# A nanobody against the helical face of a Mutator family transposase

The surface this nanobody covers is mostly helical, with aromatic side chains set among charged ones and stretches of loop alongside. It belongs to a Mutator family transposase from Micromonosporaceae, and the sequence here may be a single domain of that protein. All structures and binding outcomes below are computed, not measured.

Target sequence: MDYQVSVTCEQLAELFMRVKGLADAHHGHPTGDHLKAIASEIYELVPSEWWASQPEPIDNRIRG

Starting nanobody: EVQLVESGGGLVQPGGSLTLSCAASGSTFGILLMAWYRQAPGKKRELVAGIFLSGKADYADSVKGRFTISRDNAKNSVYLQMNSLRAEDTAVYYCAVKKWESPTKLHWGQGTLVTVSS

The two are predicted to dock like this:
């Protein structure tokens, strides 16, 4: 009995950002370290090519 | 701020091999992904290979089986072993990283030139 589901890279990236936010909220606590490890596993499920294709954030330092 | 310094570029004959190195220094905490990109004259910069913190690697189709990416986490360094080089591999090669605090933003090195020519 093999069940598989399909998720998009965008869905995984959103999940990564949610777990990252929780990890950052627990910075300095062992729970935060565990959440960082989970977020990193999610990040690595997404191919590096997909991350490379994402728009970069606007860099306000240039506007200065 | 993270600084990335590439080395190992040069002139090589078709079929030859070359190893690129990149050392990260400065603000190196939280590097999630280290990657090599390349840009040939008149072409878009393209991803060549990426390697995650765990050591999981992936490659552009055009270099699979010929290039190997590796990283040394203790040295904050990434390497690209390039074998069976072709004229089409001629490009400036850039080291890049993505960091935890801004996981979609790329931080770039200055580049190293690889020329594959008779």
């Amino acid at each position: 009995m093999d069940y598989q589901v399909s998720v998009t890279c965008e869905q995984l990236a959103e999940l990564f950002m949610r777990v990252k936010g929780l990890a950052d909220a627990h910075h300095g606590h062992p729970t935060g370290d565990h959440l960082k490890a989970i977020a990193s596993e999610i990040y690595e499920l997404v191919p590096s090519e997909w991350w490379a294709s994402q728009p970069e954030p606007i860099d306000n330092r240039i506007r200065g | 701020e993270v600084q990335l310094v590439e080395s190992g570029g040069g002139l090589v004959q078709p079929g030859g091999s070359l190893t690129l190195s990149c050392a990260a220094s400065g603000s190196t905490f939280g590097i999630l992904l280290m990657a090599w990109y390349r840009q040939a004259p008149g072409k878009k910069r393209e991803l060549v290979a990426g390697i995650f913190l765990s050591g999981k690697a992936d490659y552009a189709d055009s270099v699979k089986g010929r290039f190997t990416i590796s990283r040394d986490n203790a040295k904050n360094s990434v390497y690209l072993q390039m074998n069976s080089l072709r004229a089409e591999d001629t490009a400036v090669y850039y080291c890049a990283v993505k960091k935890w605090e801004s996981p979609t933003k790329l931080h770039w090195g200055q580049g190293t030139l690889v020329t594959v020519s008779s």

Numbering runs sequentially along each chain and follows no antibody scheme. In the starting model, the binder's CDR2 lies against target Y43, E44, S48 and W51, while CDR3 extends from target W51 across to F16, K20 and K36. CDR1 meets target Y43 and S48, and the framework rests on target S48, E49 and A52. Each trial makes replacements in the running best, initially this starting nanobody.

## CDR2 and the middle of CDR3

Trial 1 changes G to Q at position 50, F to H at 52, L to V at 53 and W to D at 100. In terms of predicted binding, this is a large step backward from the running best. Binder F52 originally lies against target Y43, E44, S48 and W51, and binder W100 against target K20, A23, K36 and A39. The variant cannot be placed reliably. Lost nonpolar surface is a plausible cause, though no single replacement can be blamed.

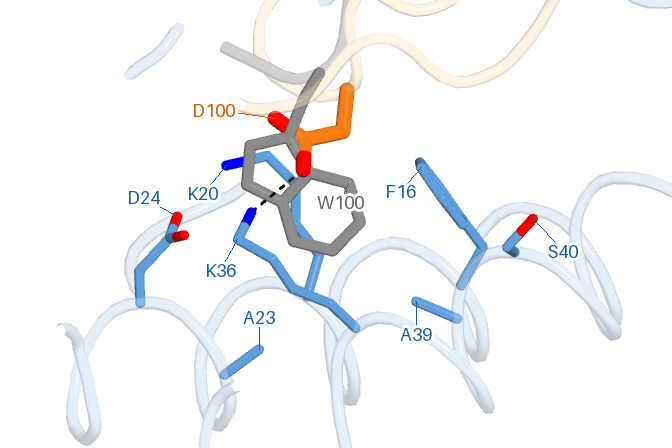
W to D at binder position 100, with the old side chain gray, the new one orange, and target residues including K20, D24 and K36 blue. The close-ups each come from a single predicted structure, whose polar contacts are dashed; the text follows the consensus of the predictions, so the two can differ.

Trial 2 changes F to L at position 29, F to I at 52, L to N at 53 and P to S at 103. The variant is predicted to bind far less tightly than the running best. Binder P103 normally nestles against target F16, M17 and K20, with its backbone hydrogen-bonded to target Y43. No dependable binding mode emerges, perhaps because the proline and the aromatic ring at 52 are removed together.

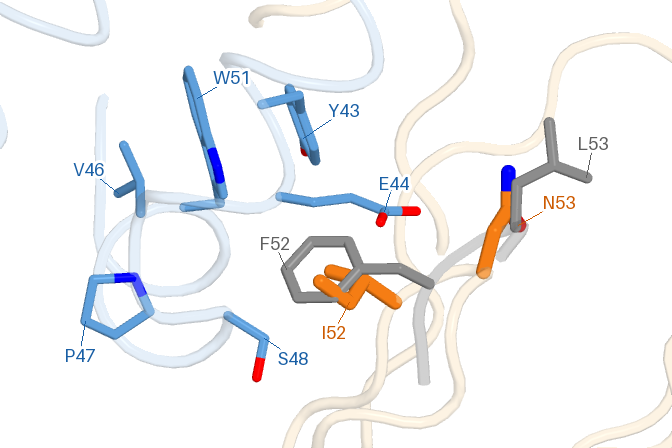
F to I at binder position 52 and L to N at 53, with target Y43, E44, S48 and W51.

Trial 3 changes F to Y at position 52, K to I at 98, T to K at 104 and L to N at 106. The variant's modelled binding roughly parallels that of the running best. Binder Y52 adds hydrogen bonds to the backbone of target V46 and S48, but positions 52 and 98 lose their hold on target W51, and binder L53 loses its backbone bond to target E44. Gains and losses may cancel, and the starting design stays.

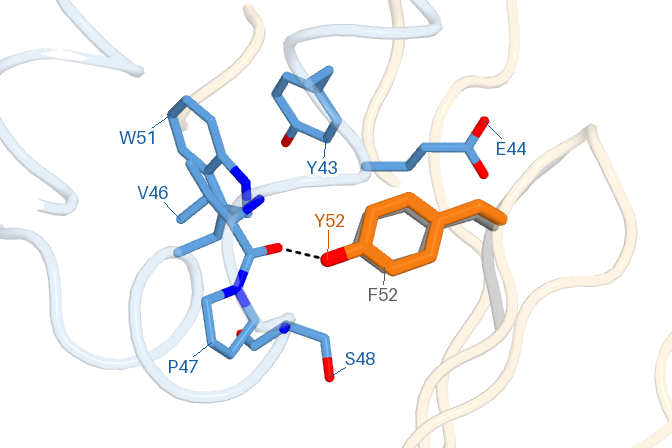
F to Y at binder position 52, with target Y43, V46, S48 and W51.

Trial 4 changes L to W at position 32, W to Y at 100, E to W at 101 and P to E at 103. Against the running best, the variant loses heavily on predicted affinity. Binder L32 originally touches target Y43, while binder E101 only grazes target K20. The new arrangement is too uncertain to read, but added bulk, a smaller ring at 100 and a charge near target F16 could each spoil the fit.

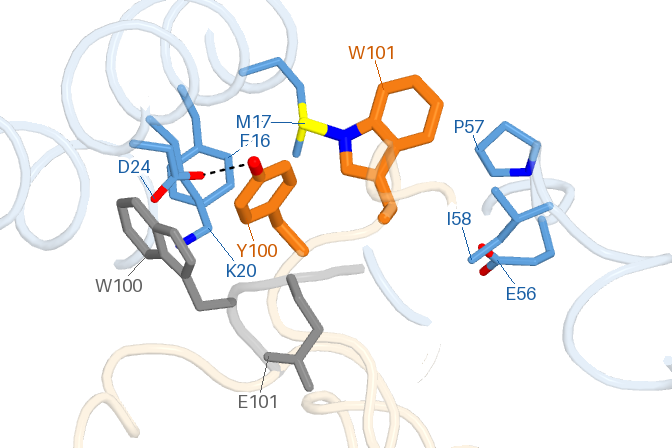
W to Y at binder position 100 and E to W at 101, with target F16, M17, K20 and D24.

Trial 5 changes L to W at position 53, D to T at 58, W to R at 100 and S to I at 102. In terms of computed binding, this is a major setback from the running best. The replacements put at risk the hydrogen bonds from binder D58 to target S48 and from binder W100 to target D24, and no trustworthy pose results. Arginine might pair with an aspartate, but here it would also bring positive charge near target K20 and K36.

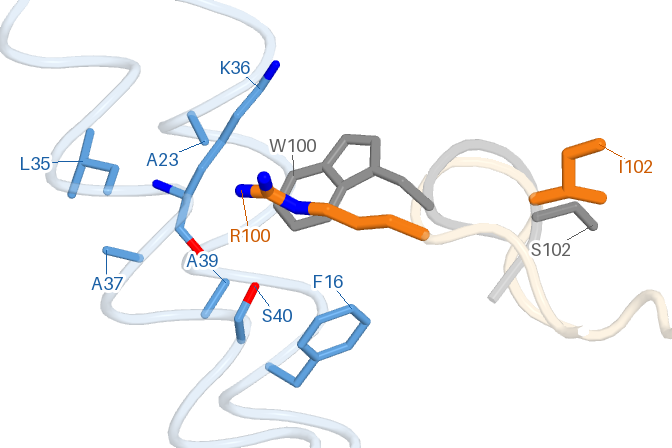
W to R at binder position 100 and S to I at 102, laid onto the earlier design's pose, with target F16, A23, K36 and A39.

Trial 6 changes only T to K at position 104. The variant is expected to bind about as tightly as the running best. Either CDR3 residue rests against target W51, suggesting that lysine's hydrocarbon stem can stand in for threonine. The replacement is not kept here.

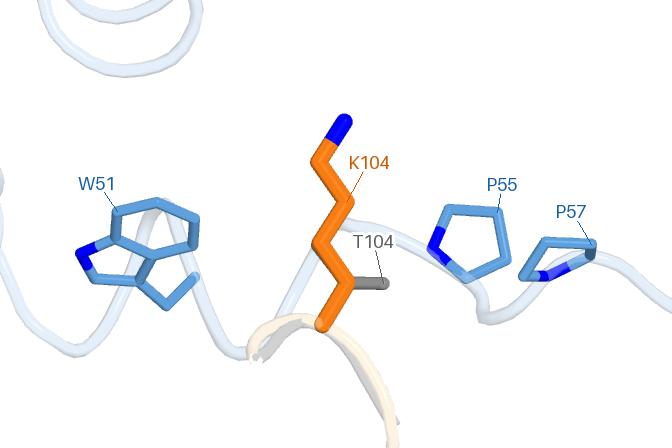
T to K at binder position 104, with target W51, P55 and P57.

Trial 7 changes only W to E at position 100. The variant's predicted binding falls far short of the running best's. This replacement alone leaves the nanobody without a credible placement. Tryptophan probably suits the site because its broad ring covers the target's alanines and lysine stems while its ring NH donates a hydrogen bond to target D24. Glutamate offers neither feature and may repel that aspartate.

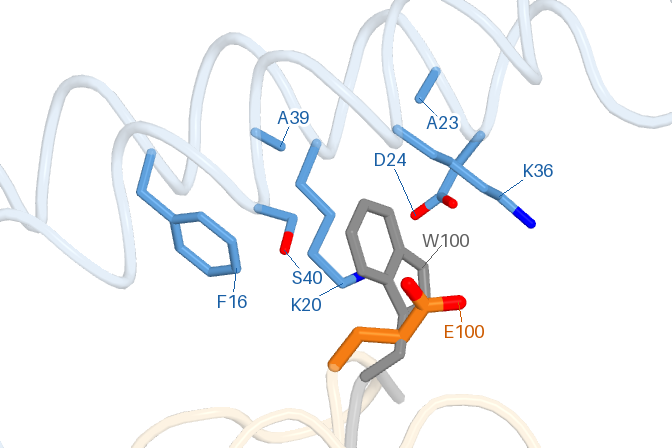
W to E at binder position 100, with target K20, A23, D24, K36 and A39.

## Beside target S48 and K36

Trial 8 changes D to E at position 58, in CDR2. Against the running best, the variant roughly ties on computed affinity. The longer acid still hydrogen-bonds to the side chain and backbone of target S48, which may be why it is tolerated. Packing is redistributed elsewhere, with binder K98 gaining contact with target A52 as binder Y37 loses it.

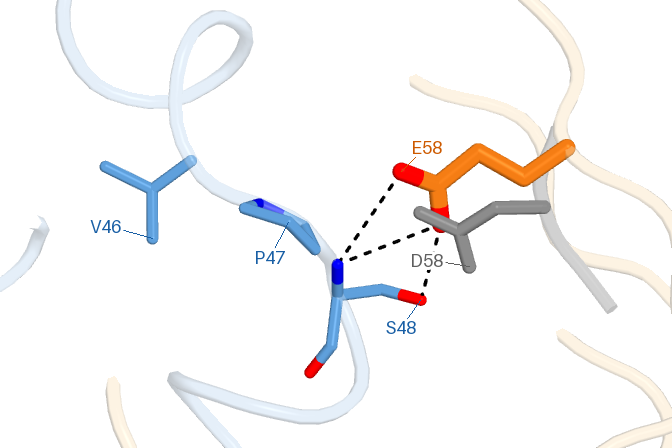
D to E at binder position 58, with target V46, P47 and S48.

Trial 9 changes F to W at position 29, in CDR1. In terms of predicted binding, this is neither a clear gain nor a clear loss. Both rings merely brush target K36, so the larger one apparently finds nothing more to cover. The starting design remains the running best.

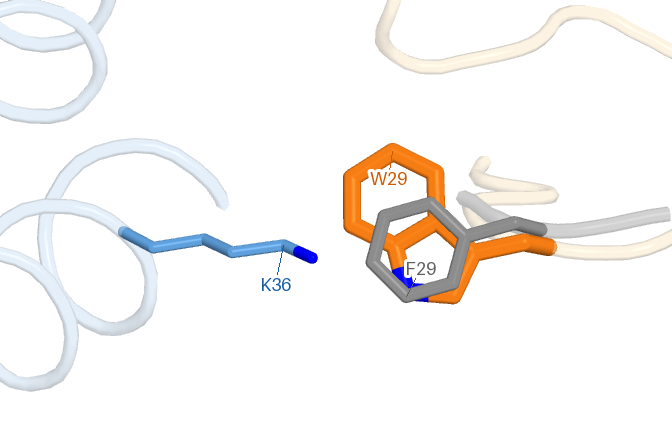
F to W at binder position 29, with target K36.

## Around target Y43 and W51

Trial 10 changes L to M at position 32, F to Y at 52, K to N at 98 and T to K at 104. The modelled complex is tighter than that of the running best, and all four replacements carry forward. Flexible binder M32 reaches target F16 as well as Y43. Binder Y52 keeps the ring's packing and adds hydrogen bonds to target W51 and the V46 backbone, while binder K104 extends along target W51, Q54 and P57. Binder N98 gives up the lysine's grip on target W51. Broader packing may explain the gain, but the credit belongs to the set.

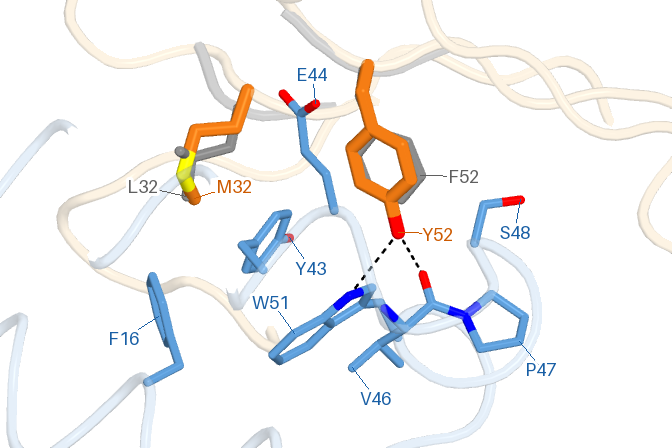
F to Y at binder position 52 and L to M at 32, with target F16, Y43, V46 and W51.

Trial 11 changes Y to F at position 52, D to S at 58, E to S at 101 and P to G at 103. In computed binding, the variant greatly underperforms the running best. Binder G103 loses proline's packing on target F16, M17 and K20 and its backbone bond to target Y43. Binder F52 lacks tyrosine's hydrogen bonds, and binder S58 no longer bonds to the target S48 backbone. Glycine may also loosen CDR3, though these effects cannot be separated here.

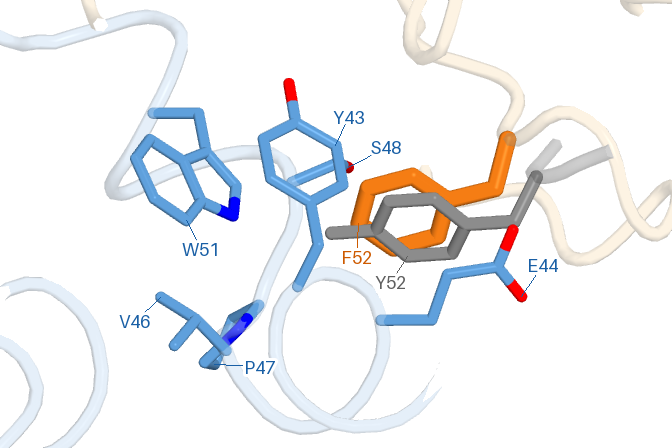
Y to F at binder position 52, with target Y43, V46, S48 and W51.

Trial 12 changes L to N at position 106, late in CDR3. Against the running best, the variant wins on predicted affinity and is carried forward. Leucine's packing against target A52 gives way to glancing contact with target W51, A52 and E56, while binder P103 gains packing on target Y43. These contacts do not clearly explain the gain. A polar residue may suit this edge, although the same replacement is part of the tie in trial 3.

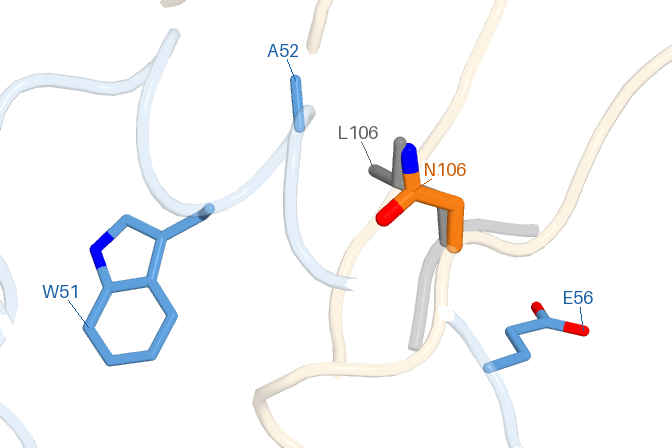
L to N at binder position 106, with target W51, A52 and E56.

## The helices bearing target F16, K36 and E44

Trial 13 changes F to S at position 29, G to D at 30, L to K at 53 and K to L at 99. In terms of modelled binding, this improves on the running best, and all four are kept. Binder D30 forms a salt bridge with target K36 where glycine has no lasting contact. Binder K53 makes a backbone hydrogen bond to target E44, and binder M32 gains contact with target S40. Binder S29 and L99 do not consistently touch the target. Better charge matching is a reasonable explanation, but no replacement is tested alone.

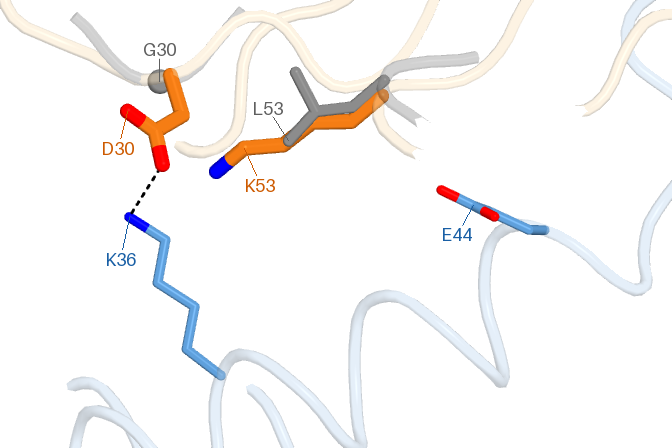
L to K at binder position 53 and G to D at 30, with target K36 and E44.

Trial 14 changes P to M at position 103. The variant is predicted to bind less tightly than the running best. Methionine still lies against target F16, K20 and Y43, but the backbone hydrogen bond to target Y43 disappears and the nanobody shifts. Proline's compact ring probably holds the loop in a shape that nonpolar contact alone does not secure.

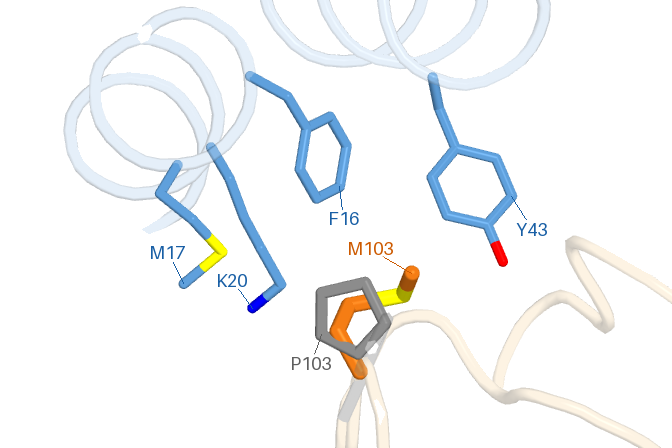
P to M at binder position 103, with target F16, M17, K20 and Y43.

Trial 15 changes D to W at position 30, M to F at 32, Y to L at 52 and W to Q at 100. The variant's expected binding trails the running best's by a wide margin. It removes the acid paired with target K36, the hydroxyl near target V46 and the large ring beside target K20. No reliable complex is found. The result fits the sensitivity of binder position 100, though the other replacements may contribute.

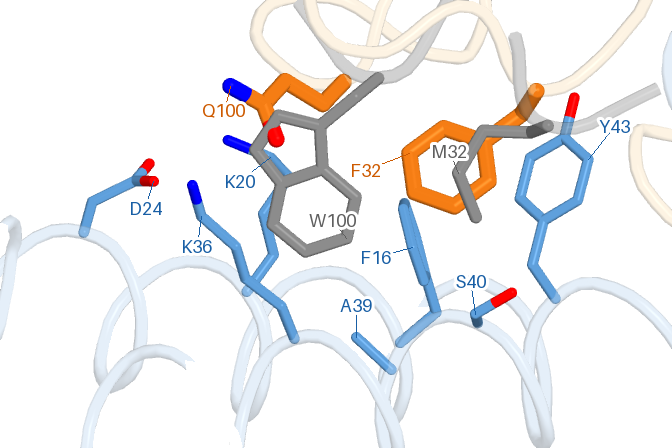
W to Q at binder position 100 and M to F at 32, with target F16, K20, D24, K36 and Y43.

Trial 16 changes only Y to F at position 52. Against the running best, the variant about ties on predicted affinity, so tyrosine stays. Phenylalanine loses the hydrogen bonds to target V46, S48 and W51 but still covers target Y43, E44, S48 and W51. The ring therefore seems to matter more than its hydroxyl, and this replacement alone is unlikely to explain trial 11.

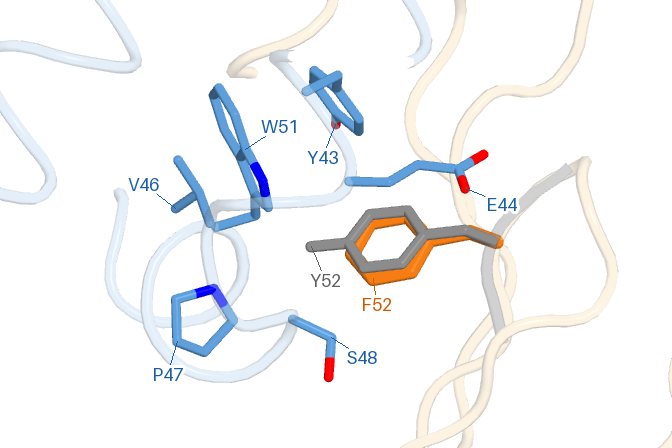
Y to F at binder position 52, with target Y43, E44, V46, S48 and W51.

## The whole interface

The overall best is the design from trial 13. It differs from the start by S29, D30 and M32 in CDR1, Y52 and K53 in CDR2, and N98, L99, K104 and N106 in CDR3. Its predicted binding is far better than the starting nanobody's, with moderate confidence in the modelled interface.

Final nanobody: EVQLVESGGGLVQPGGSLTLSCAASGSTSDIMLMAWYRQAPGKKRELVAGIYKSGKADYADSVKGRFTISRDNAKNSVYLQMNSLRAEDTAVYYCAVNLWESPKKNHWGQGTLVTVSS

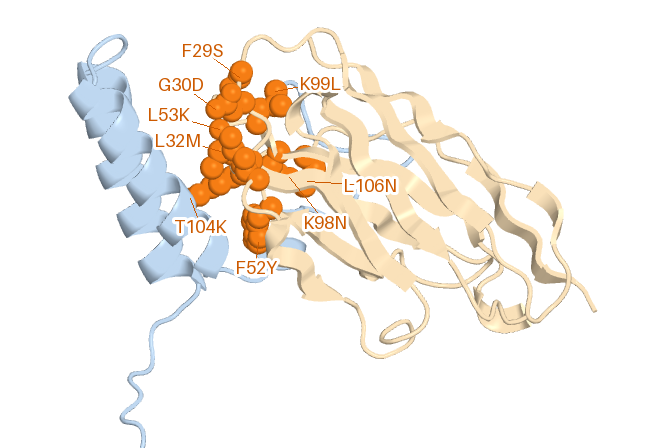
The final complex, with the target pale blue, the binder pale orange and side chains that differ from the start as orange spheres.

The predictions favor a binder built around W100 and P103. Tryptophan covers the patch formed by target F16, K20, A23, K36 and A39 and hydrogen-bonds to target D24. Proline fits against target F16, K20 and Y43 and presents its backbone to that tyrosine. In CDR2, they favor F or Y at position 52, against target Y43 and W51, and accept D or E at position 58 for hydrogen bonding to target S48.

Around this core, the predictions favor polar N at binder position 106, which hydrogen-bonds to target S53 in the final model. They also support flexible M at 32, acidic D at 30 facing target K36, and K at 53 near target E44, though only as members of larger sets. Enlarging the ring at binder position 29 or exchanging T for K at 104 does little alone.

The predictions argue most strongly against giving up binder W100 or P103, since every variant lacking either fares worse. The direct evidence is for E at 100 and M at 103. H, I and L at position 52 also warrant caution, although each appears only alongside the loss of W100 or P103.